User: The target is a transposase family protein from Prevotella: MNTSIMQNALGVSQQDCQNLRYEGNNLVLEIQTPMEKLCCPVCGSHNINRNGSHIRRFVSVPIGLSKTYLDMRVHRIQCHDCGCIKQENIDFAKGKRRHTIAFANMVLDLSRFATIQDISWFLQVSWDVVRNIQMEFLQSKYSNPDLSMLRRISIDEFATHKGHVYKTIVVDLDNGHIVYVGDGNGKNALDGF
The starting design is a 63-residue minibinder: QKMPFGKAIRFLRRMPLFDEFEAMMKENGLDIEDQDPDGLVTPEQMAKMRRADDDLVRRLMAQ

Here is the predicted structure of the unmutated complex.
Amino acid sequence: MNTSIMQNALGVSQQDCQNLRYEGNNLVLEIQTPMEKLCCPVCGSHNINRNGSHIRRFVSVPIGLSKTYLDMRVHRIQCHDCGCIKQENIDFAKGKRRHTIAFANMVLDLSRFATIQDISWFLQVSWDVVRNIQMEFLQSKYSNPDLSMLRRISIDEFATHKGHVYKTIVVDLDNGHIVYVGDGNGKNALDGF
Amino acid sequence: QKMPFGKAIRFLRRMPLFDEFEAMMKENGLDIEDQDPDGLVTPEQMAKMRRADDDLVRRLMAQ
């Protein structure tokens, strides 16, 4: 798979595809950052050695009907300039997320016209994966709302999981927009509002 | 199979490489414009879409 398709279709710009294989009906792209692009995650130096590796799997955007995974060989970097020994940075995924940024953006785009259940069914991921992506986005967007124009609000509580985890939503009744999302229910759920 | 054909296509249009996938569907005898969008995806439609997907993947592997 060429680098233009990796970048434009999958949002992967720093890694090369080493192999593409089926795992049942699912596609798996084996990817790796080439040595010439590896650098120290702390100082950016190219005066480095690879010091071990492991495989990390990410859910990617699908190709056609096929659910697609990225299996990345993640290199541990030993830097000779700053002395760090750390894993390379991964630009297409945040932190410990098991999905790509492109996948998350696709979920959010589909959320404009589809339910969590429909998205979960189509993308073959759990309801919770879809919901967590949506909630992270909403909390990021609405954690510090501009309240200067609010005139009417509603406060709604709902379970995010069967009987165990609740969210609290504040909605501007004049336009139907969500303006705050808090964790839990009851009195303390609005502490960040 | 549980989803109306038009709804399934609406999702697929948001996926990367849709234009290439649509071309493969036509080569496999599935033209979107000829299908009932309100009918559930049939096994025949699914089989054609699966063959189109295999064709797309084969082209990507050749690159």
Where do they meet?

Advisor: Binder helix 1 lies against target L110, F113 and F122, bordered by acidic D109 and D118. The following loop reaches target A9, V61 and P62, while helix 3 covers target L20, Y22, L27 and the loop around L65. These structures and every shift in binding are predictions, not measurements.

User: Binder F11 in helix 1 contacts target L110, A114, D118, I119 and F122; loop residue M15 contacts target P62, M106, L110 and F122. Does F11I+M15L compromise binding relative to the start?

Advisor: Yes, severely, by prediction. The candidate has no reliable pose. Shorter, branched side chains may fit this hydrophobic patch poorly, though neither change is isolated.

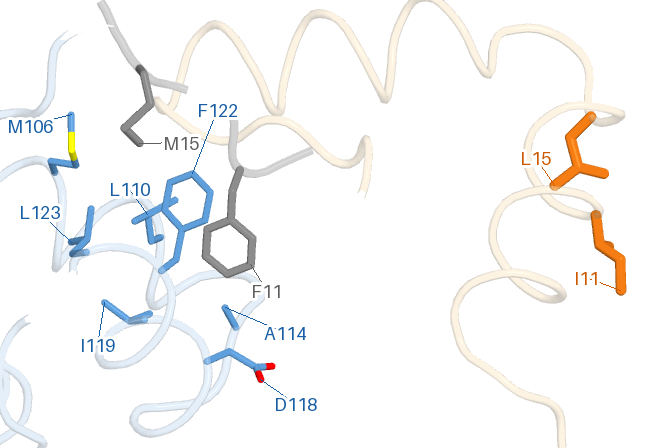
F11I+M15L overlaid on the earlier pose near target L110 and F122, with old side chains gray, new ones orange and target residues blue. The close-ups each come from a single predicted structure, whose polar contacts are dashed; the text counts only contacts that most of the models share.

User: Binder R14 in helix 1 forms a salt bridge with target D109 and touches L110 and F113; V57 in helix 3 touches target Y22 and L27. Does R14H+V57M hurt binding?

Advisor: Yes, predicted binding falls sharply. H14 keeps the packing without the bridge, M57 adds target I63, and contacts elsewhere disappear. Either change could be responsible.

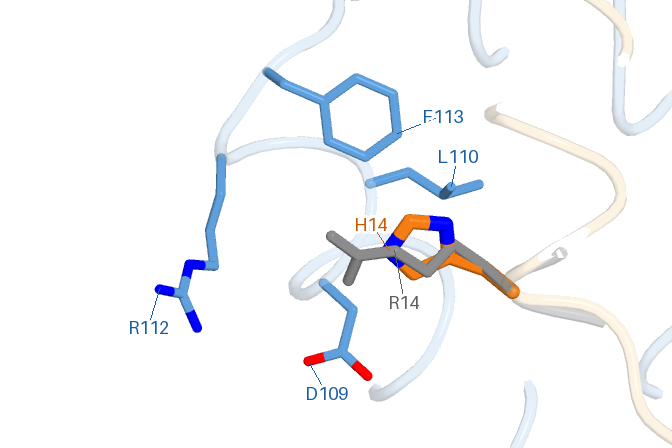
R14H beside target D109, L110 and F113.

User: Binder Q1, at the N-terminus, grazes target W121, and F11 sits in the hydrophobic patch. How's binding affected by Q1Y+F11M?

Advisor: Positively, in the prediction, making this the working design. Y1 lies against target Q117, D118 and W121 and hydrogen-bonds to D118, while M11 trades target A114 for F113. The added ring or methionine's flexibility could explain the gain.

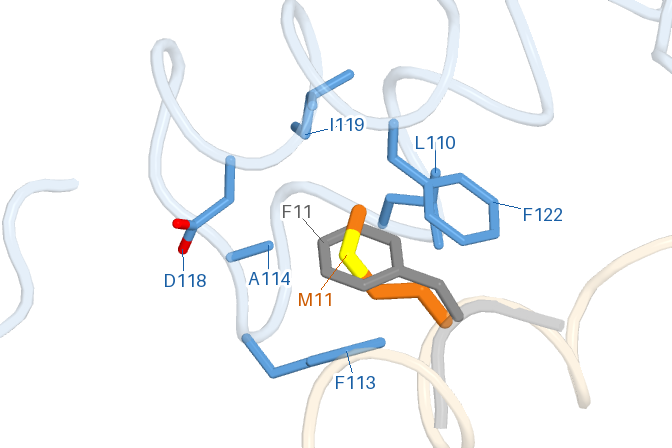
F11M among target L110, F113 and F122.

User: Binder Y1 holds those contacts, and R14 bridges to target D109 near positively charged R112. Does Y1Q+R14N compromise binding relative to the working design?

Advisor: Yes, the computed loss is large, and no dependable pose emerges. Asparagine may be too short and polar to cover target L110 and F113, although Y1 is lost too.

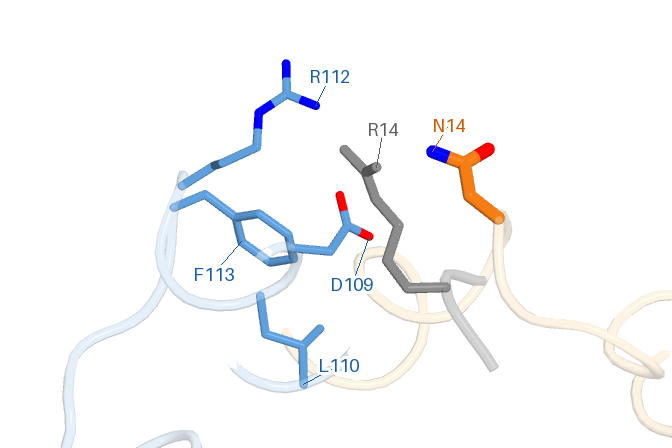
R14N overlaid on the earlier pose near target D109 and F113.

User: Binder L60 in helix 3 touches target M1 and I63, and R14 has its bridge. Does R14M+L60M hurt binding?

Advisor: Yes, it is predicted to hurt. M14 packs against target D109, L110 and F113, and M60 adds target I5. Losing the charge pair may matter, but so may replacing leucine.

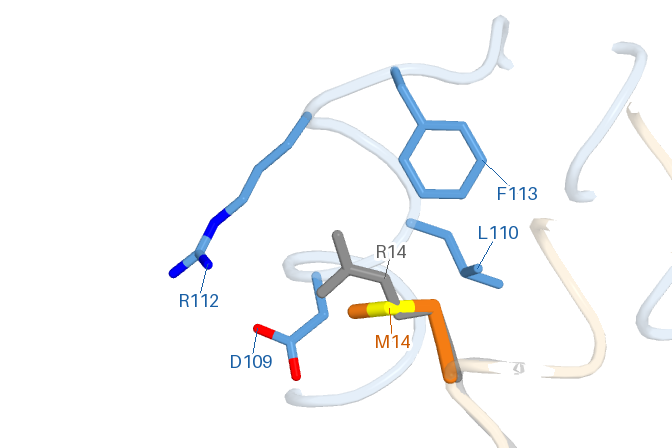
R14M beside target D109, L110 and F113.

User: Binder M61 in helix 3 rests on target L20. How's binding affected by M61L?

Advisor: It isn't, really, as modelled, so M61 stays. Leucine also reaches target L20, suggesting either hydrophobic side chain serves.

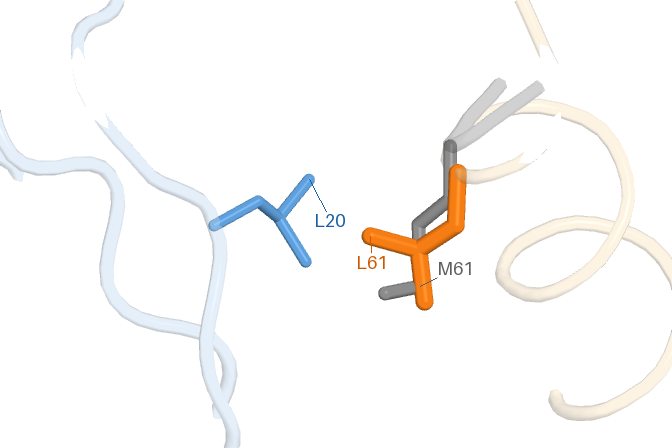
M61L beside target L20.

User: Binder P16, in the loop after helix 1, contacts target A9 and V61. Does P16I compromise binding?

Advisor: Yes, the predicted damage is severe, leaving no trustworthy pose. Proline's ring restricts the backbone and probably holds this loop in shape.

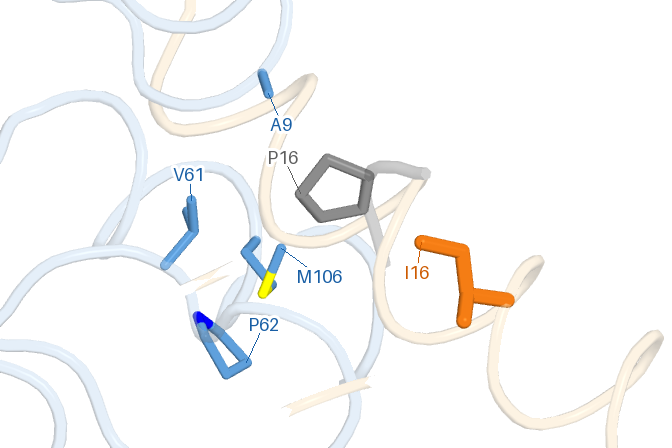
P16I overlaid on the earlier pose near target A9 and V61.

User: Binder L12 in helix 1 contacts target F122, and L56 in helix 3 brushes target I63 and G64. Does L12V+L56V hurt binding?

Advisor: Yes, modelled binding weakens. V12 still touches target F122, but V56 has no stable contact and binder F21 loses target G64. Shorter side chains may loosen the fit.

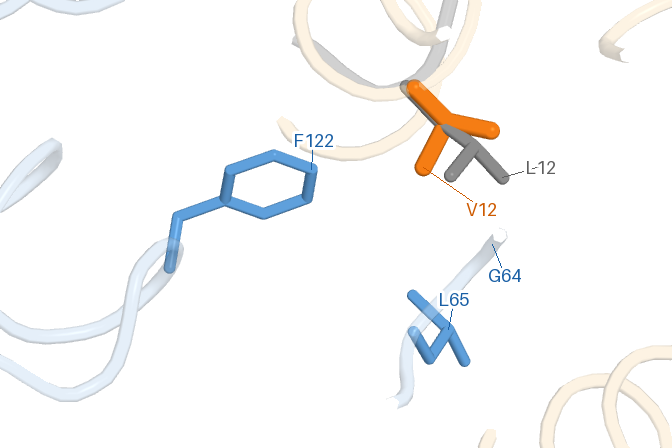
L12V near target G64, L65 and F122.

User: With binder L12 back against target F122, how's binding affected by L12V alone?

Advisor: Very negatively, the prediction says. That contact survives, but the pose shifts and binder M15 loses target M106 and L110, so leucine may help seat helix 1. The contacts don't explain why the double change suffers less.

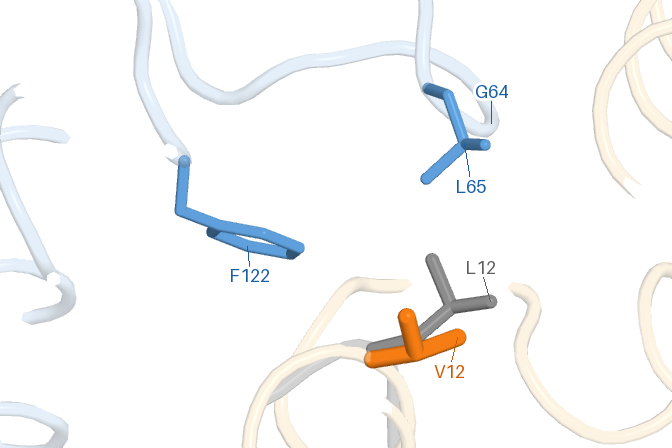
L12V alone near target G64, L65 and F122.

User: Binder R10 in helix 1 leans on target F113, while M11 contacts target L110, F113, D118, I119 and F122. Does R10S+M11F compromise binding?

Advisor: Yes, it is expected to. S10 only skims target F113, and F11 trades target I119 for A114. Reduced cover of F113 or the rigid ring could account for it.

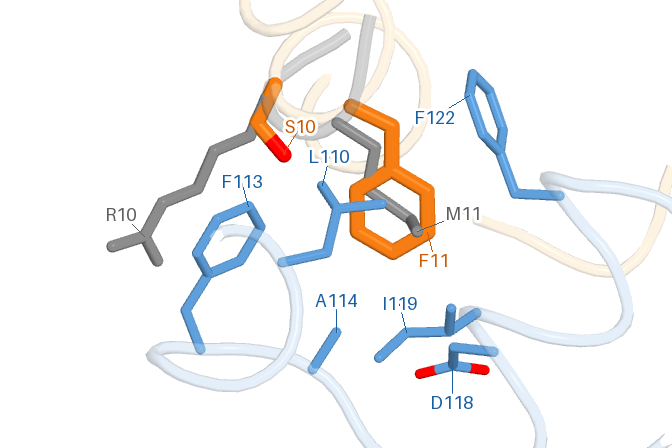
R10S+M11F around target L110, F113 and F122.

User: Binder K7 in helix 1 forms a salt bridge with target D118; D53 in helix 3 hydrogen-bonds to target L65 and S66. Does K7L+D53N hurt binding?

Advisor: No, it is predicted to help, and both changes join the working design. L7 packs against target F113 and D118. N53 keeps bonds to target S66 and the L65 backbone, losing the one to the S66 backbone, while binder M61 gains target R21 and Y22. Hydrophobic cover may outweigh an exposed salt bridge, or a neutral amide may be easier to bury.

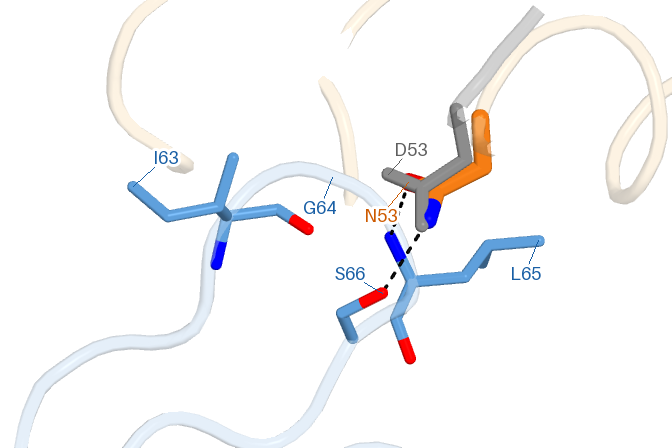
D53N beside target G64, L65 and S66.

User: Binder Y1 contacts target Q117, D118 and W121, and R10 contacts target F113. How's binding affected by Y1Q+R10Q?

Advisor: Hardly at all, by prediction, so neither is kept. Q1 retains only target W121, and Q10 still reaches target F113. Tyrosine thus seems dispensable here, hinting that F11M mattered in the earlier pair.

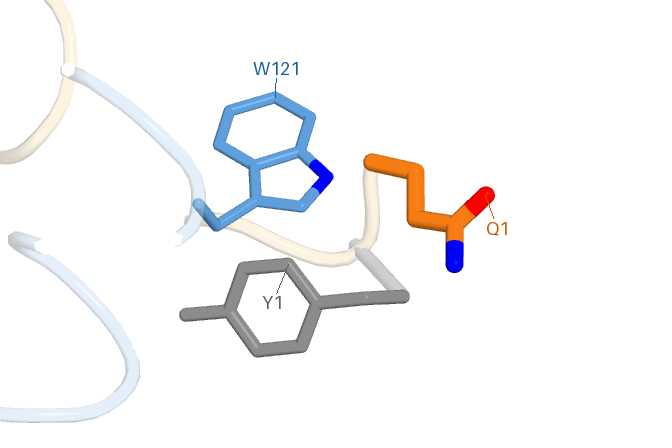
Y1Q beside target W121, with the old binder overlaid on the new pose.

User: Binder A8 in helix 1 scarcely reaches target F122. Does A8L compromise binding?

Advisor: No, it's a predicted improvement and enters the working design. L8 packs against target F122, probably filling space that alanine leaves open, even though binder M11 loses target D118 and I119.

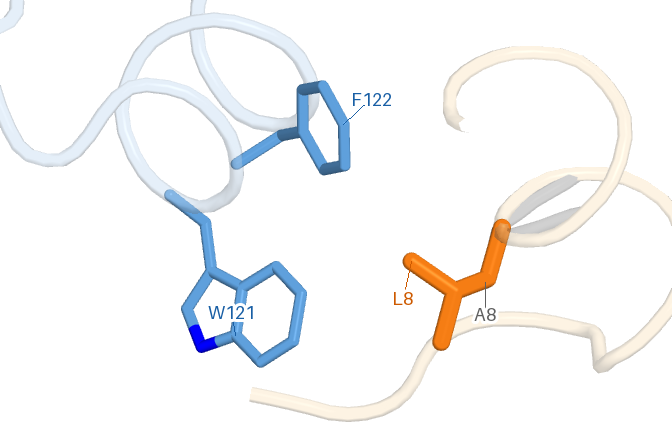
A8L beside target W121 and F122.

User: Binder R14 still bridges to target D109 and covers L110 and F113. Does R14Y hurt binding?

Advisor: No, computed binding is essentially unchanged, and R14 stays. Tyrosine packs against all three, suggesting that a large enough side chain can stand in for the salt bridge.

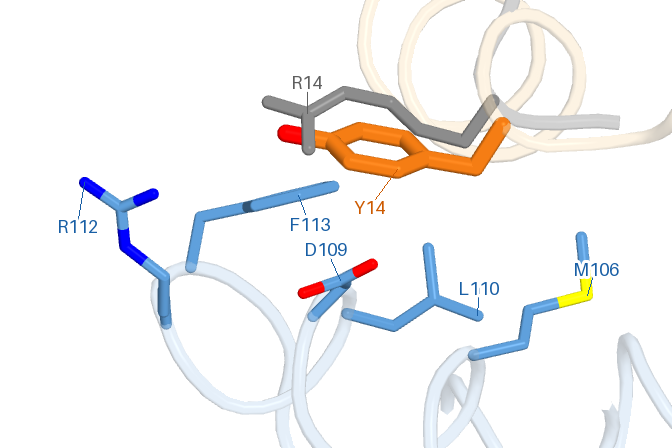
R14Y beside target D109, L110 and F113.

User: Binder R50 in helix 3 grazes target L65, and terminal Q63 shares a backbone hydrogen bond with target M1. How's binding affected by R50A+Q63H?

Advisor: Very little, as predicted, so neither is adopted. A50 remains marginal, while H63 bonds to the backbone of target M1 and N2. Contacts between flexible chain ends may be worth little.

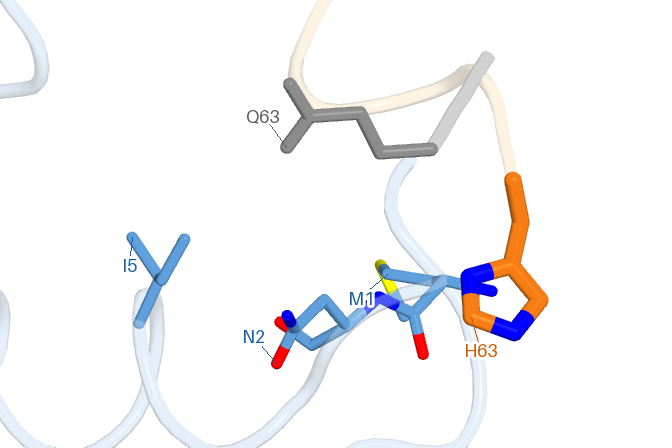
Q63H near target M1, N2 and I5.

User: Binder L7 touches target F113 and D118, and V57 touches target Y22 and L27. Does L7Y+V57F compromise binding?

Advisor: No, it is predicted to match the working design, which stands. Y7 adds hydrogen bonds to target D118 and the T115 backbone, and F57 keeps valine's partners. Binder M15 trades target M106 and F122 for I63 and G64, so gains and losses may cancel.

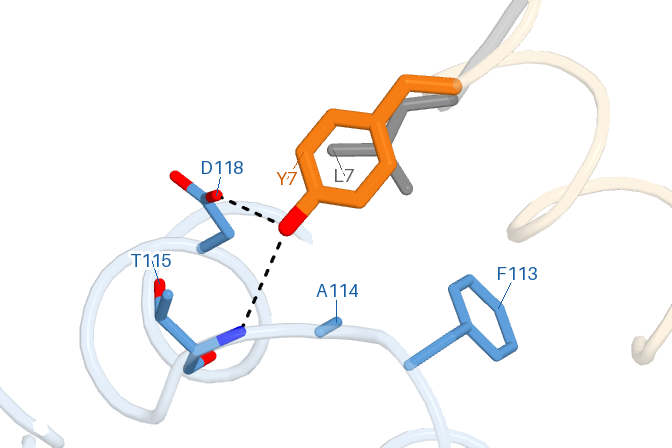
L7Y near target F113, T115 and D118.

User: Binder Q63 rests on target M1, bonded backbone to backbone. Does Q63R hurt binding?

Advisor: No, expected binding is about the same, and Q63 stays. R63 adds contact with target N2 and keeps the bond, which presumably needs no particular side chain.

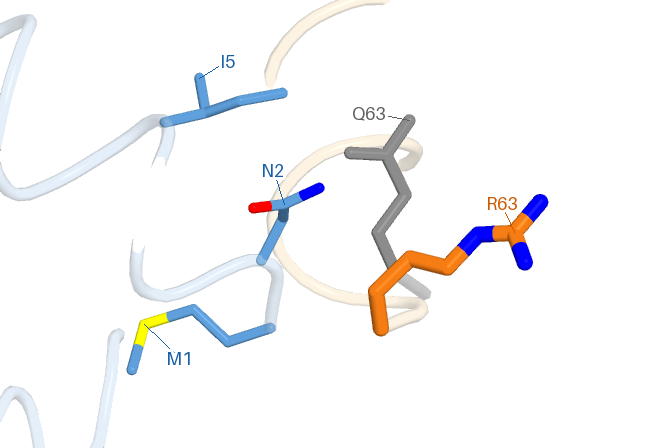
Q63R near target M1, N2 and I5.

User: Which design comes out best overall?

Advisor: The one carrying Q1Y+K7L+A8L+F11M+D53N. It is predicted to bind far better than the start, with a confidently modelled interface: YKMPFGLLIRMLRRMPLFDEFEAMMKENGLDIEDQDPDGLVTPEQMAKMRRANDDLVRRLMAQ

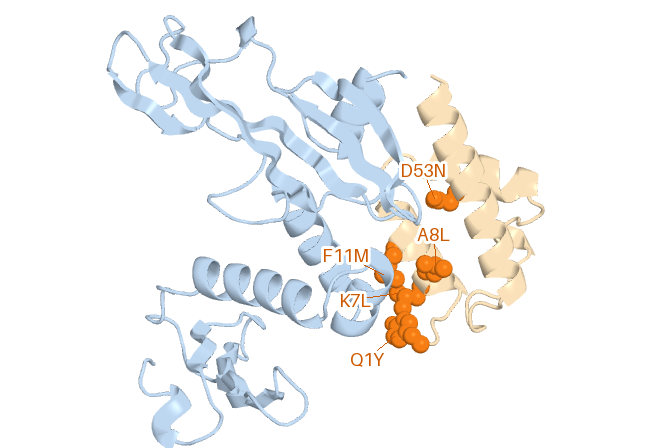
The final complex, with the target pale blue, the binder pale orange and changed side chains as orange spheres.

User: What does this target want from a binder?

Advisor: The predictions favor hydrophobic cover of target L110, F113 and F122 by binder L7, L8, M11, L12 and M15, with the clearest evidence for leucine at 8 and 12. They also favor proline at binder position 16 and a large side chain, arginine or tyrosine, at 14. In helix 3, they favor N53 hydrogen-bonding to target L65 and S66, though its benefit is not separated from L7's, and hydrophobic residues at 57, 60 and 61 against target L20, Y22, L27 and I63.

They argue against shortening binder L12 or replacing P16 with isoleucine and, from paired changes only, against branched residues at 11 and 15 together or smaller polar ones at 14. Extra contacts at the binder's C-terminus bring no clear predicted gain.